The starting design is a 74-residue minibinder with three helices. Its target is a bacterial Hpt domain-containing protein, and how it sits on that protein is uncertain, since the modeling gives it no reliable placement.

Target sequence: MAYDPGTLEAALSAAVGSDLALIAELRRAFMESAERQLDLLSRARCDANWTMAALKLKGLCASFGVNSVMDLADEALESAPGDPVILRRIRDAIALVEGETRD

Starting design: PEEEISQLQILTKILRQLLGFKPEDPDHRKIIIRIARKGIKSAKKNGKLAKAKGDKAKLKDIKKQLEGLLKEIS

All structures and effects on binding described here are computed, and none has been checked by experiment. Each variant is made from the running best, initially the starting design, and compared with it.

## Variant 1

L15->F and F21->W enlarge two hydrophobic side chains in the binder's first helix, neither of which has assignable contacts. The variant ranks lower and is set aside. Its placement is also uncertain, so the structure offers no explanation.

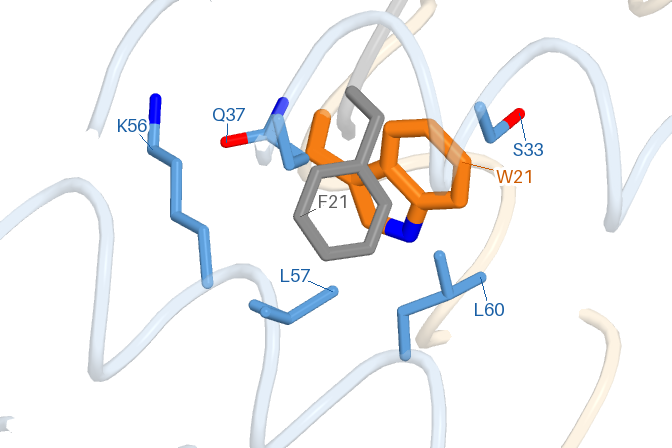
F21->W, with the old side chain in gray, the new one in orange, and target residues S33, Q37, K56, L57 and L60 in blue. The close-ups each come from a single predicted structure, whose polar contacts are dashed; the text goes by what most predictions agree on, which may be fewer bonds.

## Variant 2

I31->R puts a long, positive side chain in the second helix, replacing an isoleucine whose partners are unknown. The mutation is predicted to improve binding and is carried forward. The binder now has a defined position, with R31 forming salt bridges to the target's E25 and E32 and lying against its R28 and A29. Pairing with the glutamates probably helps locate the helix and outweighs repulsion from the nearby target arginine.

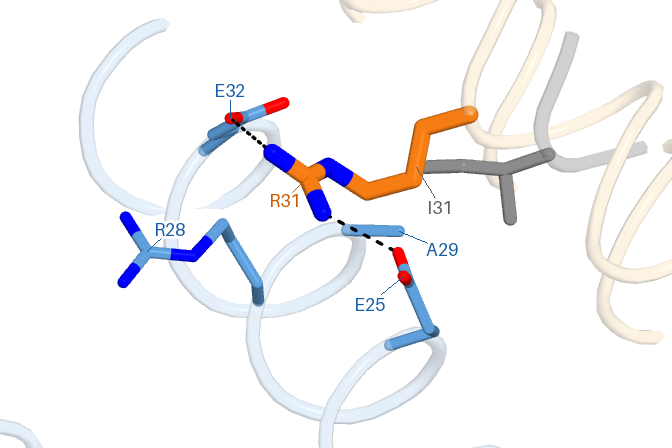
I31->R with target residues E25, R28, A29 and E32.

## Variant 3

I14->M and F21->L alter the first helix, where I14 touches the target's F64 and F21 rests against its S33, Q37, K56 and L60. The pair ranks higher and becomes the running best. M14 adds the target's A11 and A15, while L21 keeps all of the ring's partners except S33. Among other shifts, binder L11 meets target V16, and binder Q17 and S42 lose hydrogen bonds. Flexible methionine may fill this nonpolar patch better, though neither mutation can be credited separately.

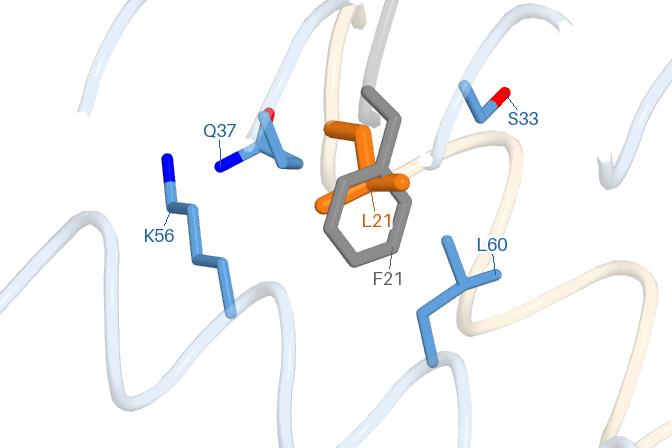
F21->L with target residues S33, Q37, K56 and L60.

## Variant 4

I10->V and Q17->A shorten two first-helix residues. I10 lies on the target's A14 and A15, and Q17 on its G59 and S63. The ranking hardly moves, and neither mutation is kept. V10 retains only target A15, while A17 contacts target L60. A loss at one position could be masking a gain at the other, or both changes could be minor.

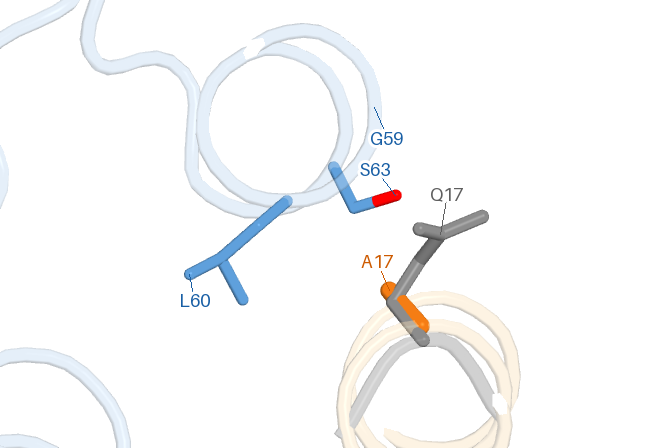
Q17->A with target residues G59, L60 and S63.

## Variant 5

L18->Y replaces a first-helix leucine nestled among the target's A29, L60 and F64. K38->H replaces a second-helix lysine that touches target L22 and pairs with target E25. This variant ranks far worse. Y18 meets the target's A29 and S33 but leaves L60 and F64, and H38 keeps the L22 contact without the salt bridge. The bulky, partly polar tyrosine may fit poorly, although the lost charge pair could also contribute.

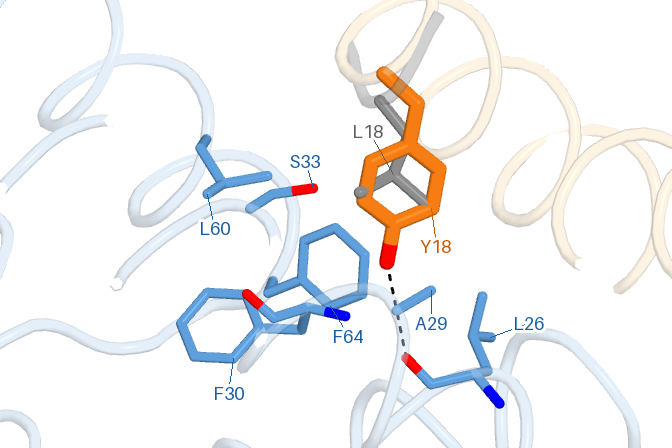
L18->Y amid target residues L26, A29, F30, S33, L60 and F64.

## Variant 6

M14->F and L18->V change neighboring turns of the first helix. M14 covers the target's A11, A15 and F64, and L18 its A29, L60 and F64. Together the mutations are predicted to impair binding severely, and the binder can no longer be placed reliably. A rigid ring beside a shorter, branched side chain plausibly spoils the fit around target F64, but there are no dependable contacts to confirm this.

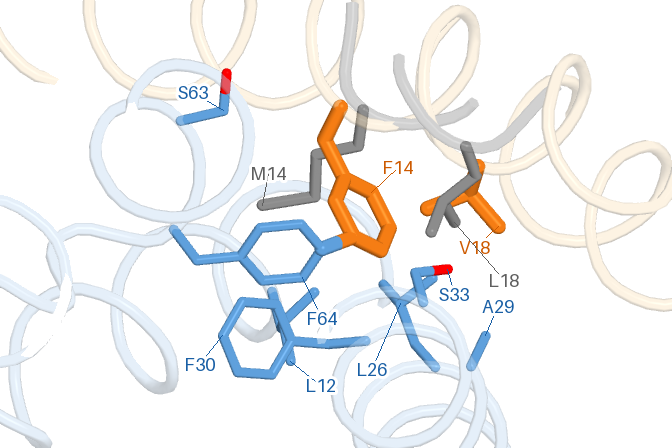
M14->F and L18->V with target residues including L12, L26, A29 and F64.

## Variant 7

L21->Y changes the leucine facing the target's Q37, K56 and L60, while I32->V trims a second-helix residue that only grazes target A29. The variant ranks about level, so the running best stands. Y21 shifts to the target's S33 and R36, and V32 has no lasting contact. New hydrogen bonds join binder Q17 to the backbone of target L60, and the backbone of binder L18 to target S33. These may offset the lost packing and the loss of binder K38's salt bridge.

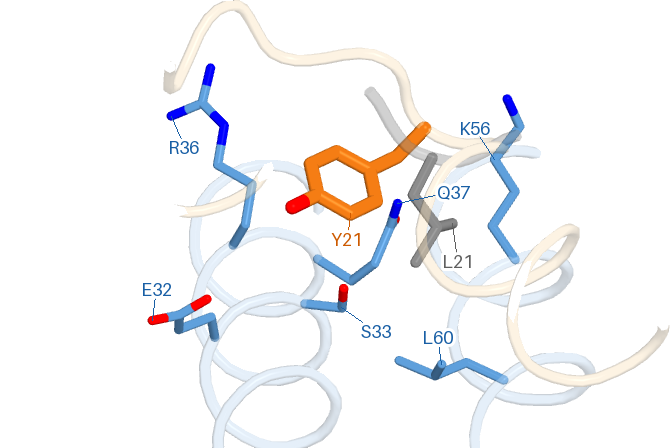
L21->Y with target residues including S33, R36, Q37, K56 and L60.

## Variant 8

R34->E reverses the charge of a second-helix residue that forms a salt bridge with target E25. The mutation is predicted to be harmless, but brings no gain and is not kept. E34 has no persistent partner on the target. The original bridge apparently contributes little, as is common for charge pairs that water can reach.

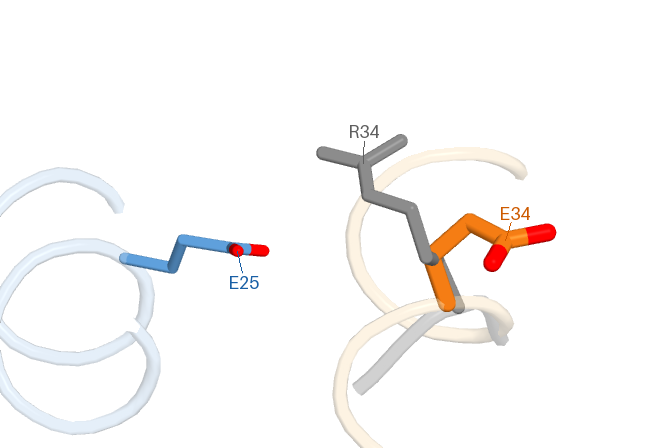
R34->E with target residue E25.

## Variant 9

Q17->A again removes the glutamine lying against the target's G59 and S63, this time alongside G54->S at a third-helix position with no stable target contact. The variant ranks far higher, and both mutations enter the running best.

A17 rests on target L60, while S54 stays off the interface. Binder L11 gains target L26, and binder H28 gains target A29 and E32. Binder K22 leaves the like-charged target R36, and binder K38 loses its salt bridge. Small, helix-favoring alanine may let the binder settle closer, and replacing glycine may steady the third helix. Because Q17->A brings no net gain when paired with I10->V, it cannot simply take the credit.

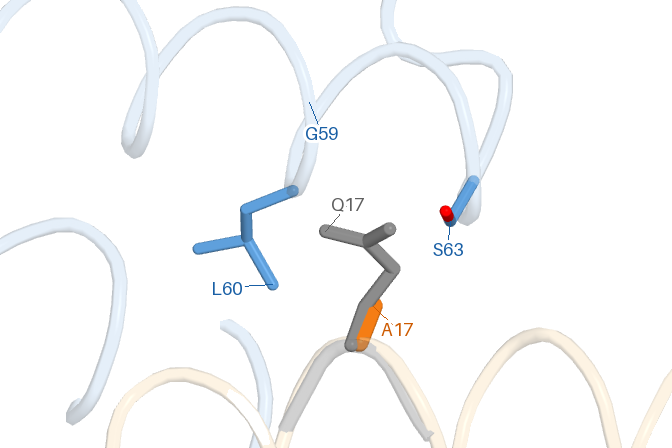
Q17->A beside the target's G59, L60 and S63.

## Variant 10

I32->W installs a large ring where the second helix just brushes target A29. The result ranks far below the running best. W32 makes only glancing contact with the target's A29 and S33, while binder H28 loses both its contact with A29 and its hydrogen bond to S33. Tryptophan seems to dislodge a useful neighbor and supply little in return.

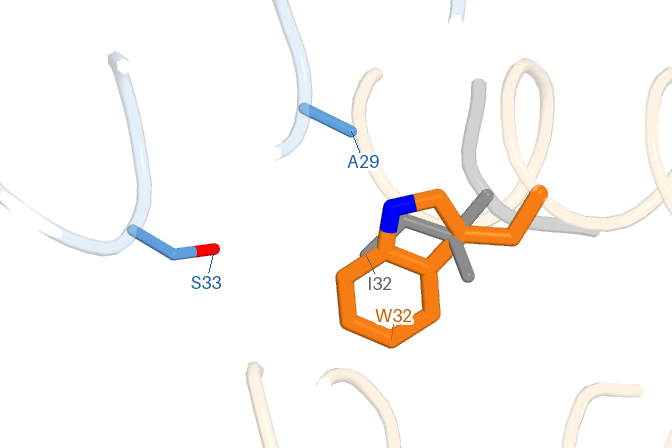
I32->W with target residues A29 and S33.

## Variant 11

A17->V enlarges the alanine resting on target L60. Predicted binding is essentially unchanged, and alanine stays. V17 touches the target's L60 and S63, and binder E24 gains a salt bridge to target R36. There appears to be room for a slightly larger nonpolar group, although the added contacts bring no clear benefit.

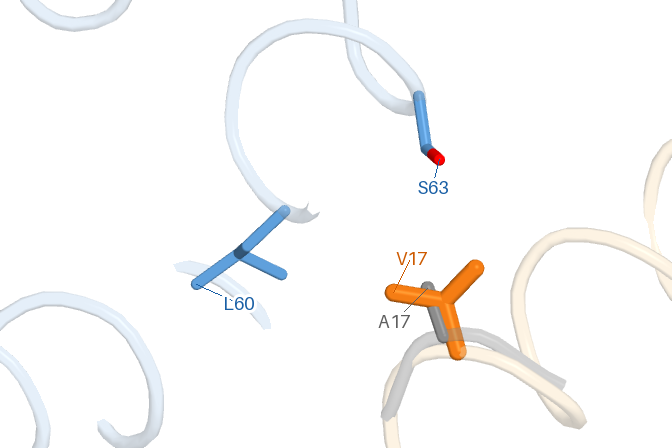
A17->V with target residues L60 and S63.

## Variant 12

Q7->V changes a first-helix glutamine touching target A15, and D25->G changes a loop aspartate with no regular target partner. The combination is predicted to be very harmful to binding. V7 reaches the target's A14 and A15, G25 skims its R36, and binder L11 loses target L26. These modest shifts do not readily explain so large a drop. Glycine may loosen the loop, or valine may destabilize the helix.

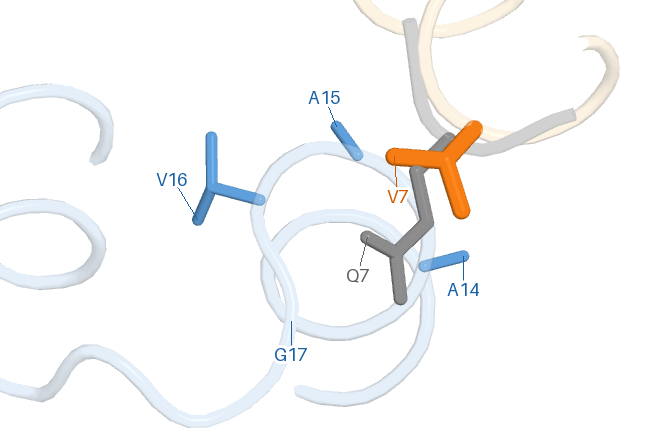
Q7->V with target residues A14, A15, V16 and G17.

## Variant 13

L18->M exchanges the leucine, which now touches the target's A29 and F64, for an unbranched side chain of similar volume. The variant ranks about the same, and leucine is retained. M18 keeps both partners, suggesting that either medium-sized hydrophobic residue can fill this space.

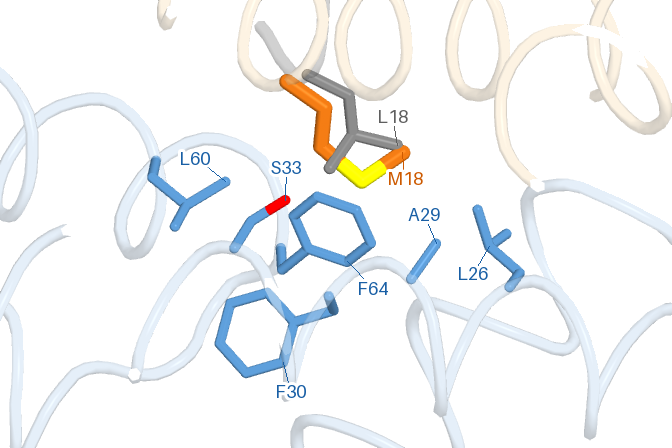
L18->M amid target residues L26, A29, F30, S33, L60 and F64.

## Variant 14

D25->H replaces the binder's loop aspartate, which has no sustained contact with the target. The predicted effect is neutral, and the mutation is not adopted. H25 likewise stays clear. The negative charge therefore seems dispensable, and its removal alone is unlikely to explain variant 12.

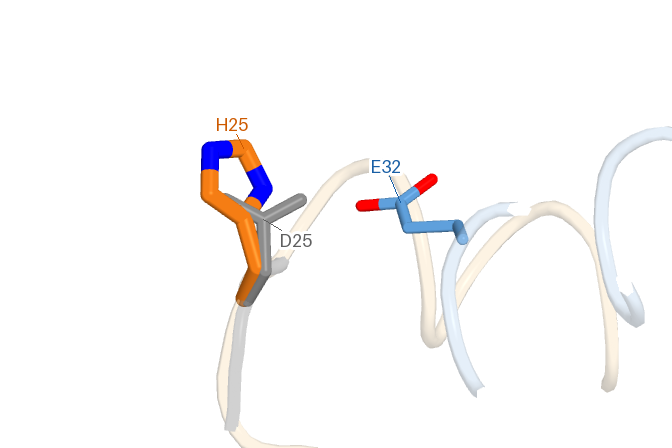
D25->H with target residue E32.

## Variant 15

L8->F and L21->M replace two first-helix leucines. L8 is at the edge of contact with target A15, while L21 sits against the target's Q37, K56 and L60. The variant ranks much lower. F8 remains peripheral, and M21 keeps leucine's partners while adding target S33. The contacts do not account for the decline, and neither mutation can be singled out.

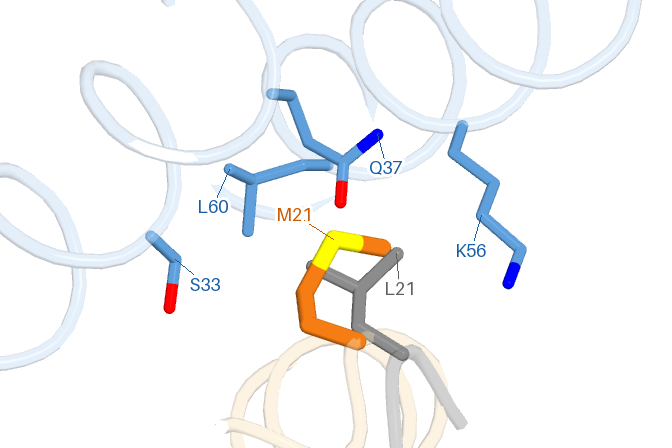
L21->M with target residues S33, Q37, K56 and L60.

## Variant 16

L18->Q introduces a polar amide where leucine meets the target's A29 and F64. The mutation is predicted to impair binding. Q18 keeps both contacts and even adds a hydrogen bond to target S33. Since the similarly shaped methionine is tolerated, polarity is the likely problem: that bond may not repay the cost of taking an amide out of water.

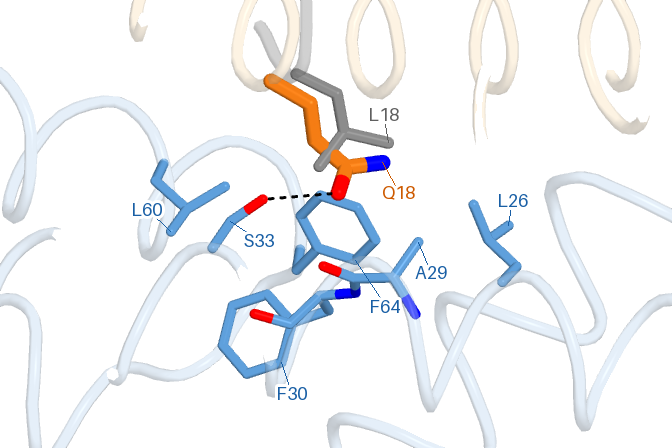
L18->Q amid target residues L26, A29, F30, S33, L60 and F64.

## Variant 17

L18->Y is combined with I35->M. L18 contacts the target's A29 and F64, and I35, in the second helix, lies across its L22, E25 and L26. The variant ranks far worse, and its position on the target becomes uncertain. Tyrosine is shared with variant 5, which points toward a poor fit at binder position 18, although a second mutation clouds each comparison.

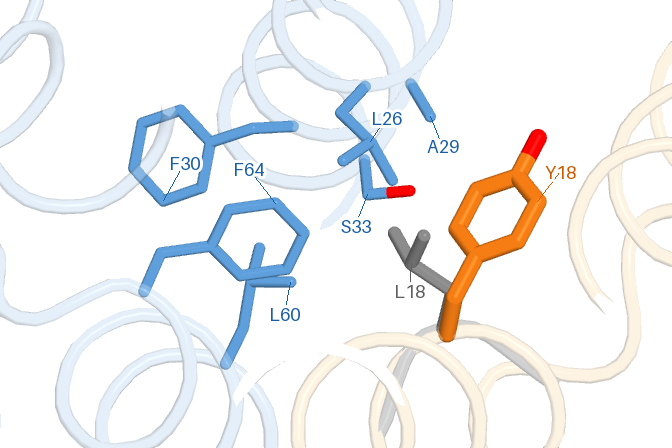
L18->Y with the target's L26, A29, F30, S33, L60 and F64.

## Variant 18

Q7->S shortens the glutamine next to target A15. It ranks on a par with the running best and is not kept. S7 preserves that contact and forms a hydrogen bond to the backbone of target A14. The bond may merely replace one with water, leaving little net gain.

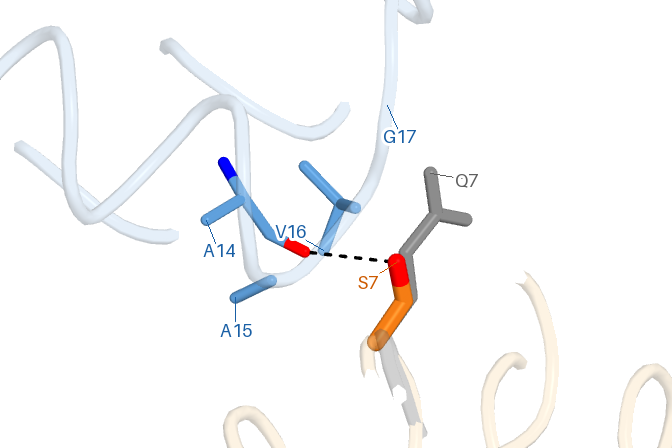
Q7->S with target residues A14, A15, V16 and G17.

## Variant 19

I10->V trims the isoleucine on the target's A14 and A15, and D27->E lengthens a second-helix residue that does not engage the target. The pair is predicted to be harmless, and the running best is unchanged. V10 keeps both alanines within reach, while E27 remains off the interface. Both mutations conserve side-chain chemistry, which probably explains the tolerance.

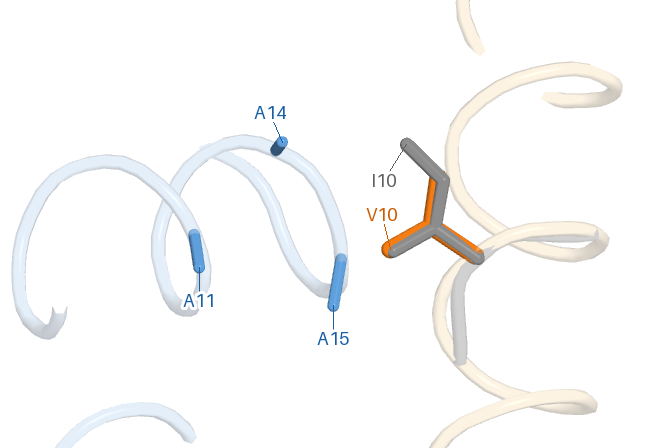
I10->V with target residues A11, A14 and A15.

## The overall best design

Variant 9 is the best of the series and ranks far above the start. It carries I14->M, Q17->A, F21->L, I31->R and G54->S, and its interface is predicted with confidence.

Final design: PEEEISQLQILTKMLRALLGLKPEDPDHRKRIIRIARKGIKSAKKNGKLAKAKSDKAKLKDIKKQLEGLLKEIS

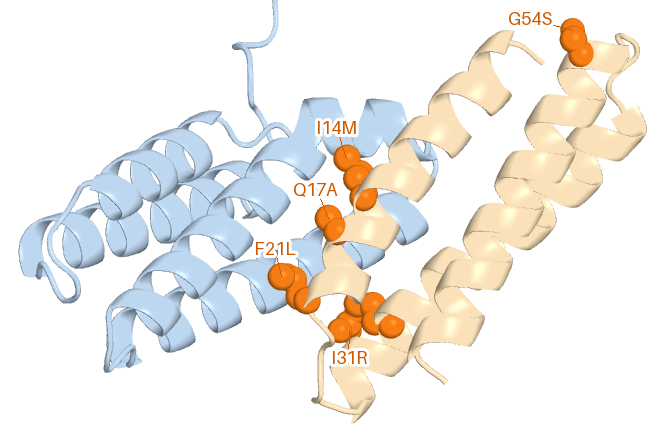
The whole final complex, with the target in pale blue, the binder in pale orange, and side chains that differ from the start as orange spheres.

## What the target wants

The predictions favor a nonpolar stripe along the binder's first helix. I10 covers the target's A14 and A15, L11 its V16 and L26, and M14 its A11, A15, L26 and F64. Binder position 17 suits a small residue, alanine or valine, against target L60. Position 18 has the clearest preference, for leucine or methionine against target A29 and F64. Binder L21 ends the stripe at the target's Q37, K56 and L60, though its alternatives appear only in paired mutations.

On the second helix, the predictions favor arginine at position 31, near the target's acidic E25 and E32. This is the only mutation that improves the ranking when made alone. Around it, binder I35 supplies hydrophobic contact with target L22 and L26, and binder H28 forms a hydrogen bond to target S33. The salt bridge from binder R34 appears optional.

The predictions argue against polar glutamine at binder position 18 and bulky tryptophan at 32. With less certainty, because the mutations come in pairs, they also disfavor tyrosine at 18 and the combinations M14->F with L18->V, Q7->V with D25->G, L8->F with L21->M, and L15->F with F21->W. Overall, they favor closely fitting nonpolar side chains and a well-placed positive charge, while an extra hydrogen bond or salt bridge is no guarantee of a higher rank.